Engineer: The target is an HTH tetR-type domain-containing protein: MTSAPSRKKQPQRVRRQLLEVAARLSLEQGVAAVTLDAVSQAAGVSKGGLLHHFPNKLALLDALFDDLVARFDSALDEAMAGDDVEKGRFTRAYLGVCFALDAEAEAQGWQMLTIALLAEPHLKERWREWVARRSAQFAATDSSPSCLLARFAADGVWLSDLMRSHDIEAPTRAILLQKLNALSLE

The starting binder is a nanobody, numbered sequentially rather than by an antibody scheme: EVQLVESGGGLVQAGGSLRLSCAASGFTSDIYADYWYRQAPGKQRVVVASITNTGSTLYSNSVKGRFTISRDNAKNTVYLQMNSLKPEDTAVYYCARLVSGSRFYRWHWGQGTQVTVSS

Predicted complex (target, then binder):
């Protein structure tokens, strides 16, 4: 039986399309412009179809947060899998992900969703929970003050790139990463 | 397929010198930095020296002033000049390269070369 893609697969495609459109709108017009109406219109999906997936804006933002964290965790896990040195390994992965901010349009969209984290109390709490979980998971190898300092610096570089506040040139970024990687091994 | 192959290790008397080489091949991504690590018997692998794509160098305190990292881009080879060697420098020395990627910077590792410093 060569049945059509299940109704389950069709809803998953629409849901992903809606999330991708929402991320793109956030980049182009800011998080405040990400409304259910704006997303449904930009995606070419009926309002009822969108409400089936996201009954309100907070549900949409929760899903974008879930997608953001899943992408971040995947990159961290892959980076650690390729690093033979156990001491500071999570910290080096964290640095590598943060420093590898890419100009690809889709990547920029999900970076803008970080602002929603800071503005929404319940997303801020979900972020704190993620940090606590990862800190506990890697405490044996990555809990030193030097590792923490390096991860704080990585957060600063991420914020600077998002805000375009420092315009850190490629040679300088390489030196920063060199110094921060060294902290992960102290 | 990418490769880093170390050479130049061996047995040397305390106070002597060795030059390690790391031949790189198959890399198409932008290089951020090259590293030398070492692993002494029963110890964890630790960084010895690193050099950025623009030539900025960084050394561990235990080798500063005695070791020099360099890179020859024409030969795609990274070197570690080791002078005034001490018995505590005895270790397997590994070359590592950090390259750019779309989601994270990726590490590549060599197989290692043994350096033994006799007193």
């Amino acid at each position: 039986m060569t049945s059509a893609p299940s109704r389950k697969k069709q809803p998953q495609r629409v849901r992903r399309q809606l999330l991708e459109v929402a991320a793109r709108l956030s980049l182009e017009q800011g998080v405040a412009a990400v409304t259910l109406d704006a997303v449904s219109q930009a995606a070419g999906v009926s309002k009822g179809g969108l409400l089936h997936h996201f009954p309100n804006k907070l549900a949409l933002l929760d899903a974008l947060f879930d997608d953001l964290v899943a992408r971040f965790d995947s990159a961290l896990d892959e980076a650690m899998a390729g690093d033979d040195v156990e001491k500071g390994r999570f910290t080096r992965a964290y640095l590598g992900v943060c420093f590898a901010l890419d100009a690809e349009a889709e990547a920029q969209g999900w970076q803008m969703l970080t602002i929603a984290l800071l503005a929404e109390p319940h997303l801020k709490e979900r972020w704190r929970e993620w940090v606590a979980r990862r800190s506990a998971q890697f405490a044996a190898t990555d809990s030193s003050p030097s590792c923490l300092l390096a991860r704080f610096a990585a957060d600063g570089v991420w914020l600077s790139d998002l805000m375009r506040s420092h315009d850190i040139e490629a040679p300088t970024r390489a030196i920063l990463l060199q110094k921060l990687n060294a902290l992960s091994l102290e | 397929e990418v490769q880093l192959v170390e050479s130049g290790g061996g047995l040397v008397q305390a106070g002597g010198s060795l030059r390690l080489s790391c031949a790189a091949s198959g890399f198409t991504s932008d290089i951020y930095a090259d590293y030398w690590y070492r692993q002494a018997p029963g110890k964890q692998r630790v960084v010895v020296a690193s050099i950025t794509n623009t030539g900025s160098t960084l050394y561990s305190n235990s080798v500063k002033g005695r070791f020099t990292i360099s890179r020859d881009n024409a030969k795609n080879t990274v070197y570690l000049q080791m002078n005034s060697l001490k018995p505590e420098d005895t270790a397997v020395y590994y070359c590592a390269r950090l390259v750019s990627g779309s989601r994270f910077y990726r590490w590549h590792w060599g197989q290692g070369t043994q350096v033994t410093v006799s007193s």

How does it sit?

Analyst: All structures and binding outcomes here come from computation, not measurement. The nanobody covers a largely helical surface. Its CDR1 and CDR2 loops lie along the target helix bearing Ala174, Gln178 and Asn181. CDR3 reaches target Glu78 and the stretch from Gly96 to Ala100, while the framework meets target Asp84, Val85 and Leu185.

Engineer: In CDR2, Thr52 rests against target Ala174 and Gln178. What does Thr52 to Ser do?

Analyst: Predicted binding is essentially unchanged. Serine only grazes Gln178, so the packing from threonine's methyl group seems to count for little. The baseline keeps Thr52.

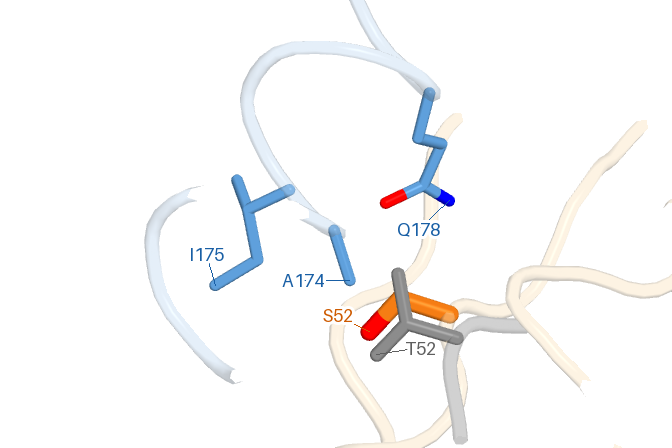
Thr52 to Ser near target Ala174, Ile175 and Gln178, with the old side chain gray, the new one orange and target residues blue. In every panel, a dashed line is a polar contact in that particular model; the text goes by what most predictions agree on, which may be fewer bonds.

Engineer: Arg103 in CDR3 forms a salt bridge with target Glu78. What about Arg103 to Ser?

Analyst: Predicted affinity is far lower, so arginine stays. The variant cannot be placed reliably on the target. Serine is short and neutral, and losing the charge pair probably removes an anchor for the loop.

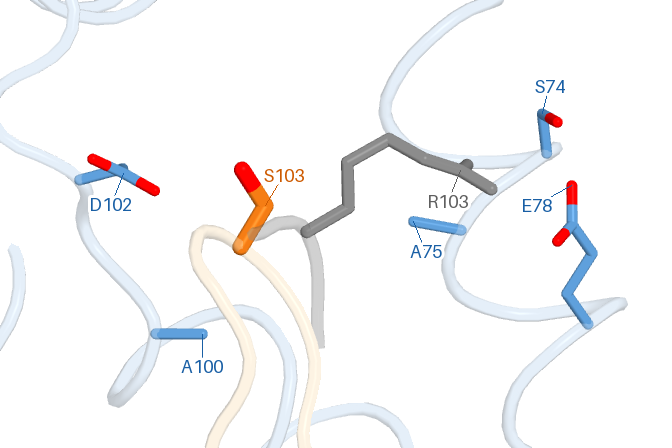
Arg103 to Ser, laid onto the baseline's pose, with target Ser74, Glu78 and Asp102.

Engineer: And Leu98 to Gln? That CDR3 leucine lies against target Leu177.

Analyst: The substitution is predicted to stabilize the complex, and it enters the baseline. Glutamine trades the Leu177 contact for a hydrogen bond to target Asn181. Either that bond or the removal of an awkwardly fitting leucine could be responsible.

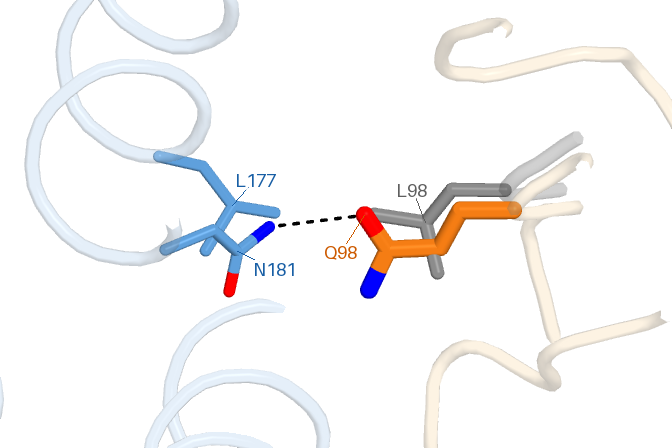
Leu98 to Gln beside target Leu177 and Asn181.

Engineer: Ser102 in CDR3 just brushes target Ala100. How does Ser102 to Thr fare?

Analyst: Predicted affinity is about the same, and serine stays. Threonine has no stable target contact, although binder Tyr105 gains a hydrogen bond to the backbone of target Phe99. There appears to be room for an extra methyl group.

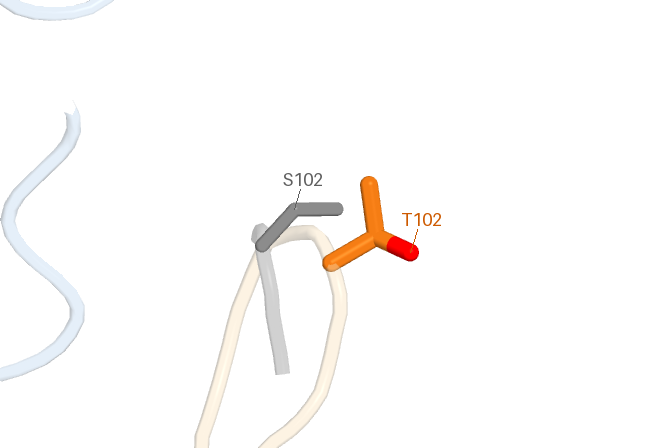
Ser102 to Thr, with no target residue near enough to draw.

Engineer: Tyr32 in CDR1 hydrogen-bonds to the backbone of target Arg173 and Ala174, and leans on Ala174 and Leu177. What happens with Tyr32 to Trp?

Analyst: Predicted binding is improved, making this the baseline. Tryptophan lies against Arg173 and Ala174 without those hydrogen bonds, and binder Thr52 picks up target Ile175. The larger ring may shift how the loops settle, but the contacts do not clearly explain the gain.

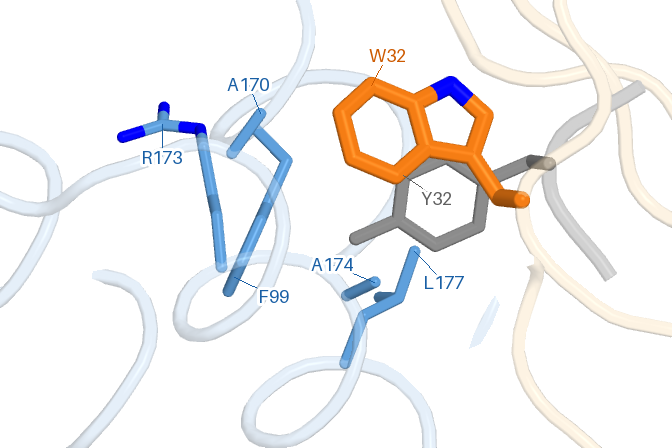
Tyr32 to Trp with target Arg173, Ala174 and Leu177.

Engineer: Its neighbor Ala33 has no lasting contact with the target. What comes of Ala33 to Ile?

Analyst: Predicted affinity is higher, and Ile33 joins Trp32 and Gln98 in the baseline. Isoleucine reaches target Leu177 and Gln178, plausibly filling space that alanine leaves empty. Binder Ile31 now meets target Ala170 and Ala174, and binder Ser56 adds a hydrogen bond to Gln178. Meanwhile, Trp32 loses its packing against the helix, and binder Trp107 leaves target Arg92.

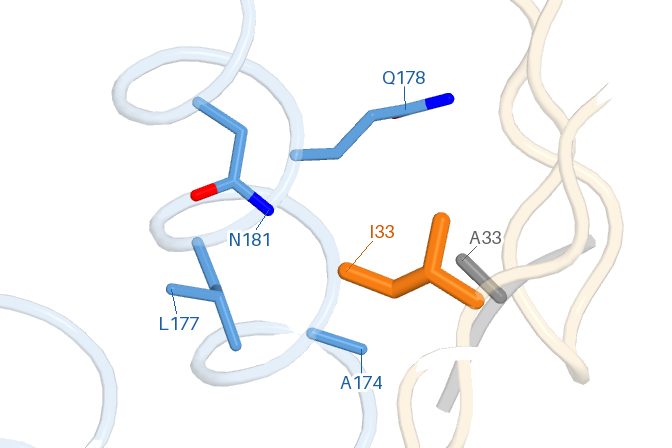
Ala33 to Ile among target Ala174, Leu177, Gln178 and Asn181.

Engineer: Ser56 in CDR2 touches target Ile175 and bonds to Gln178 through both backbone and side chain. What about Ser56 to Ile?

Analyst: There is no real change in predicted binding, so serine remains. Isoleucine loses the side-chain bond but keeps the backbone bond and the Ile175 contact, suggesting that the hydroxyl is dispensable.

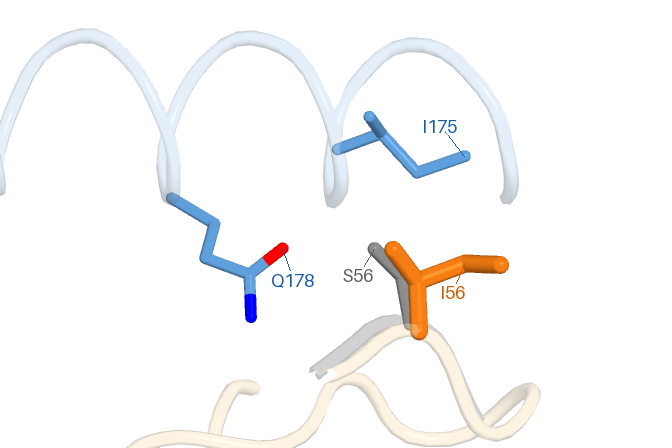
Ser56 to Ile beside target Ile175 and Gln178.

Engineer: Phe104 in CDR3 nestles among target Ala75, Glu78, Ala79 and Val97. What does Phe104 to Ala do?

Analyst: Predicted affinity holds roughly level, and the baseline stands. Alanine retains only Val97, and binder Ile31 loses target Ala174. Binder Arg106 gains a salt bridge with Glu78, which may offset the missing ring.

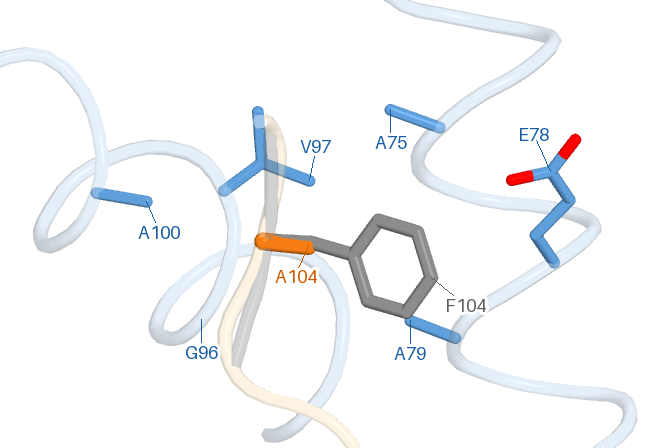
Phe104 to Ala with target Ala75, Glu78, Ala79 and Val97.

Engineer: In CDR1, Ile31 contacts target Ala170 and Ala174. And Ile31 to Val?

Analyst: It leaves predicted binding much as it is, so isoleucine stays. The shorter valine still reaches Ala174, which suggests that the Ala170 contact adds little.

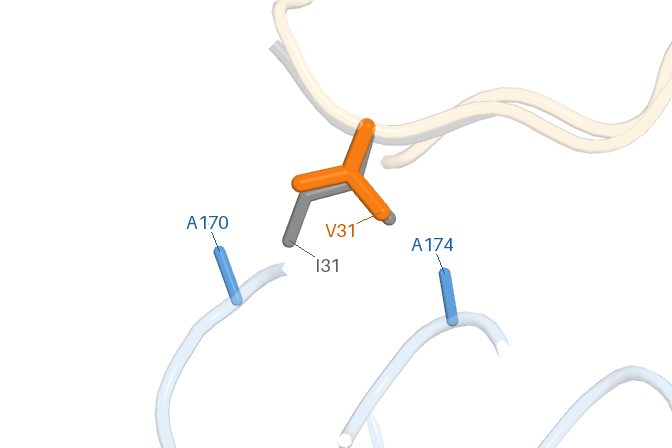
Ile31 to Val near target Ala170 and Ala174.

Engineer: Thr57 in CDR2 skims target Gln178. How does Thr57 to Asp compare?

Analyst: The two are about equal in predicted affinity, and threonine is kept. Aspartate makes the same glancing contact, and its charge apparently finds no partner.

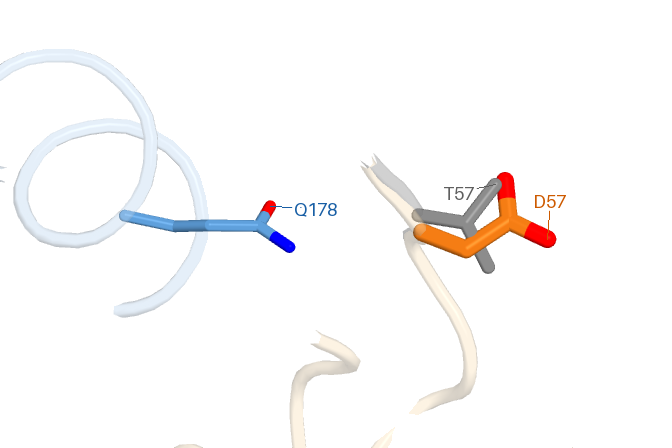
Thr57 to Asp beside target Gln178.

Engineer: Back to binder Phe104, with its ring against target Ala75, Glu78, Ala79 and Val97. What about Phe104 to Arg?

Analyst: This is predicted to destabilize the complex, so phenylalanine remains. Arginine leaves that patch and only brushes target Ala100. Binder Arg103 loses its salt bridge to Glu78, and binder Tyr105 loses its backbone bond to target Gly96 and its packing against Phe99. New contacts, from binder Arg106 to Glu78 and binder Ile31 to target Arg173, do not seem to compensate. Since alanine is tolerated, the likely trouble is a long, charged side chain unsettling the loop at a mostly nonpolar patch.

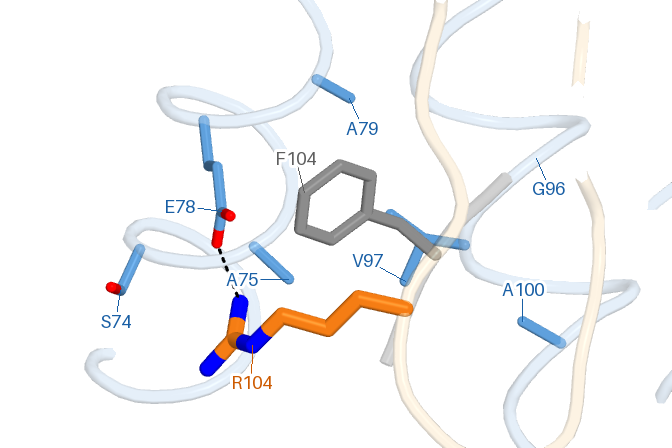
Phe104 to Arg with target Ala75, Glu78, Gly96, Val97 and Ala100.

Engineer: What does Thr57 to Asn do, at the binder position that lightly touches target Gln178?

Analyst: Predicted binding is effectively unchanged, as is the baseline. Asparagine also just skims Gln178, so this side chain probably lies too far out to matter much.

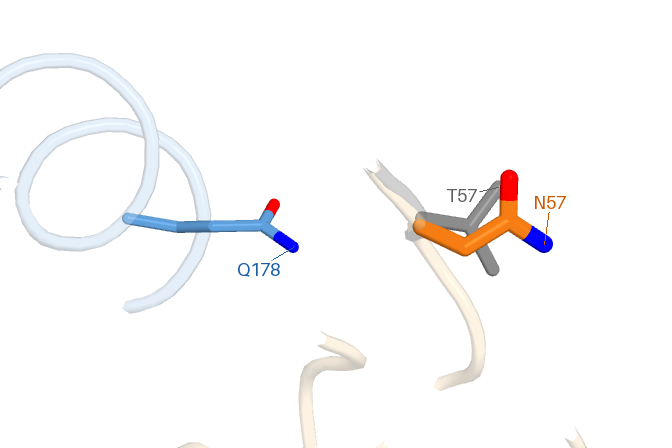
Thr57 to Asn beside target Gln178.

Engineer: Binder Gln98 hydrogen-bonds to target Asn181. What happens with Gln98 to Val?

Analyst: Predicted affinity is similar, and glutamine stays. Valine hardly reaches Asn181, while binder Trp107 regains target Arg92. The hydrogen bond therefore looks optional, and glutamine's advantage over leucine may owe more to shape than to polarity.

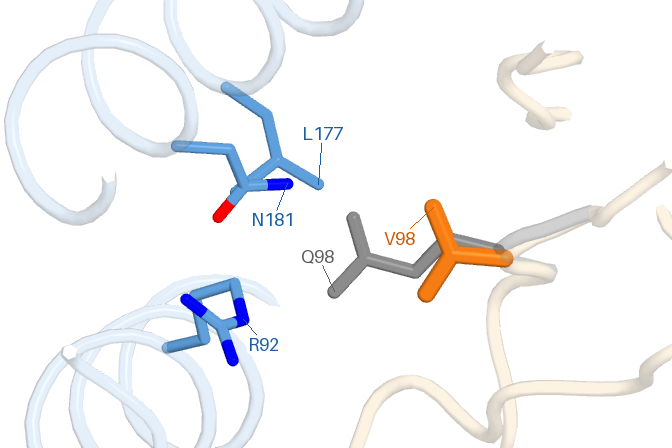
Gln98 to Val with target Arg92, Leu177 and Asn181.

Engineer: In this baseline, binder Ser102 grazes target Ala100 and Asp102. How about Ser102 to Phe?

Analyst: Predicted binding is reduced, and serine is retained. The ring finds no stable target contact. Binder Phe104 loses target Glu78 and Ala79, and binder Tyr105 loses its backbone bond to target Gly96. Given that threonine is tolerated, the much bulkier ring probably displaces the loop.

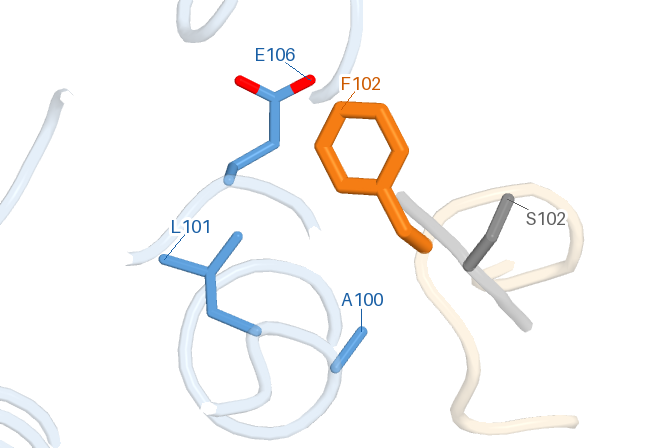
Ser102 to Phe near target Ala100, Leu101 and Glu106.

Engineer: Arg106 in CDR3 makes only marginal contact with target Glu78. And Arg106 to Lys?

Analyst: The complex is predicted to be about as stable, so arginine stays. Lysine keeps the positive charge but has no consistent target contact, suggesting there is little to lose here.

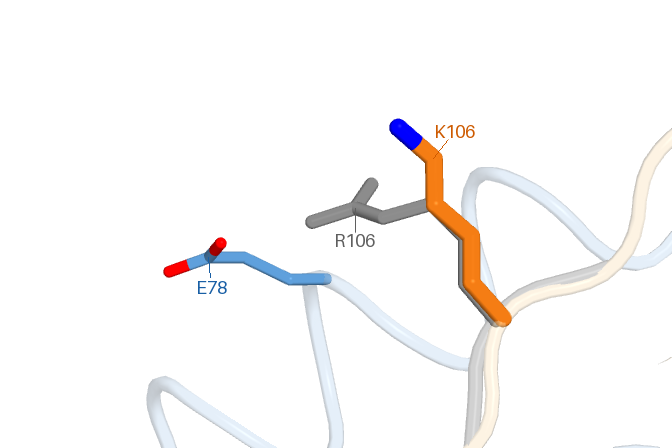
Arg106 to Lys near target Glu78.

Engineer: Which design comes out best overall?

Analyst: The one combining Leu98 to Gln, Tyr32 to Trp and Ala33 to Ile, with a confidently modelled interface and predicted binding greatly improved over the start: EVQLVESGGGLVQAGGSLRLSCAASGFTSDIWIDYWYRQAPGKQRVVVASITNTGSTLYSNSVKGRFTISRDNAKNTVYLQMNSLKPEDTAVYYCARQVSGSRFYRWHWGQGTQVTVSS

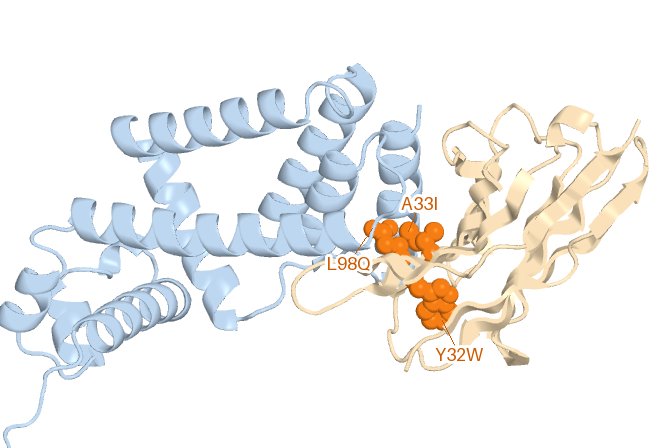
The whole final complex, with the target pale blue, the binder pale orange and the side chains that differ from the start as orange spheres.

Engineer: What does this target want from a binder?

Analyst: The predictions favor arginine at binder position 103, paired with target Glu78, and a CDR3 shape that holds Tyr105 backbone to backbone with target Gly96. Along the target helix bearing Leu177 and Gln178, they favor a hydrophobic isoleucine over alanine at binder position 33, tryptophan over tyrosine at 32, and glutamine or valine at 98.

The modelled interface also rests on positions left unvaried: binder Tyr35 bonds to target Asn181, binder Ser50 bonds to target Gln178, and framework Arg45, Tyr37 and Trp109 gather around target Asp84 and Val85. Binder positions 31, 52, 56, 57 and 106 tolerate the substitutions tried.

The predictions favor keeping position 102 small and position 104 nonpolar, whether phenylalanine or alanine. They argue against a bulky ring at 102, arginine at 104 and, above all, giving up Arg103.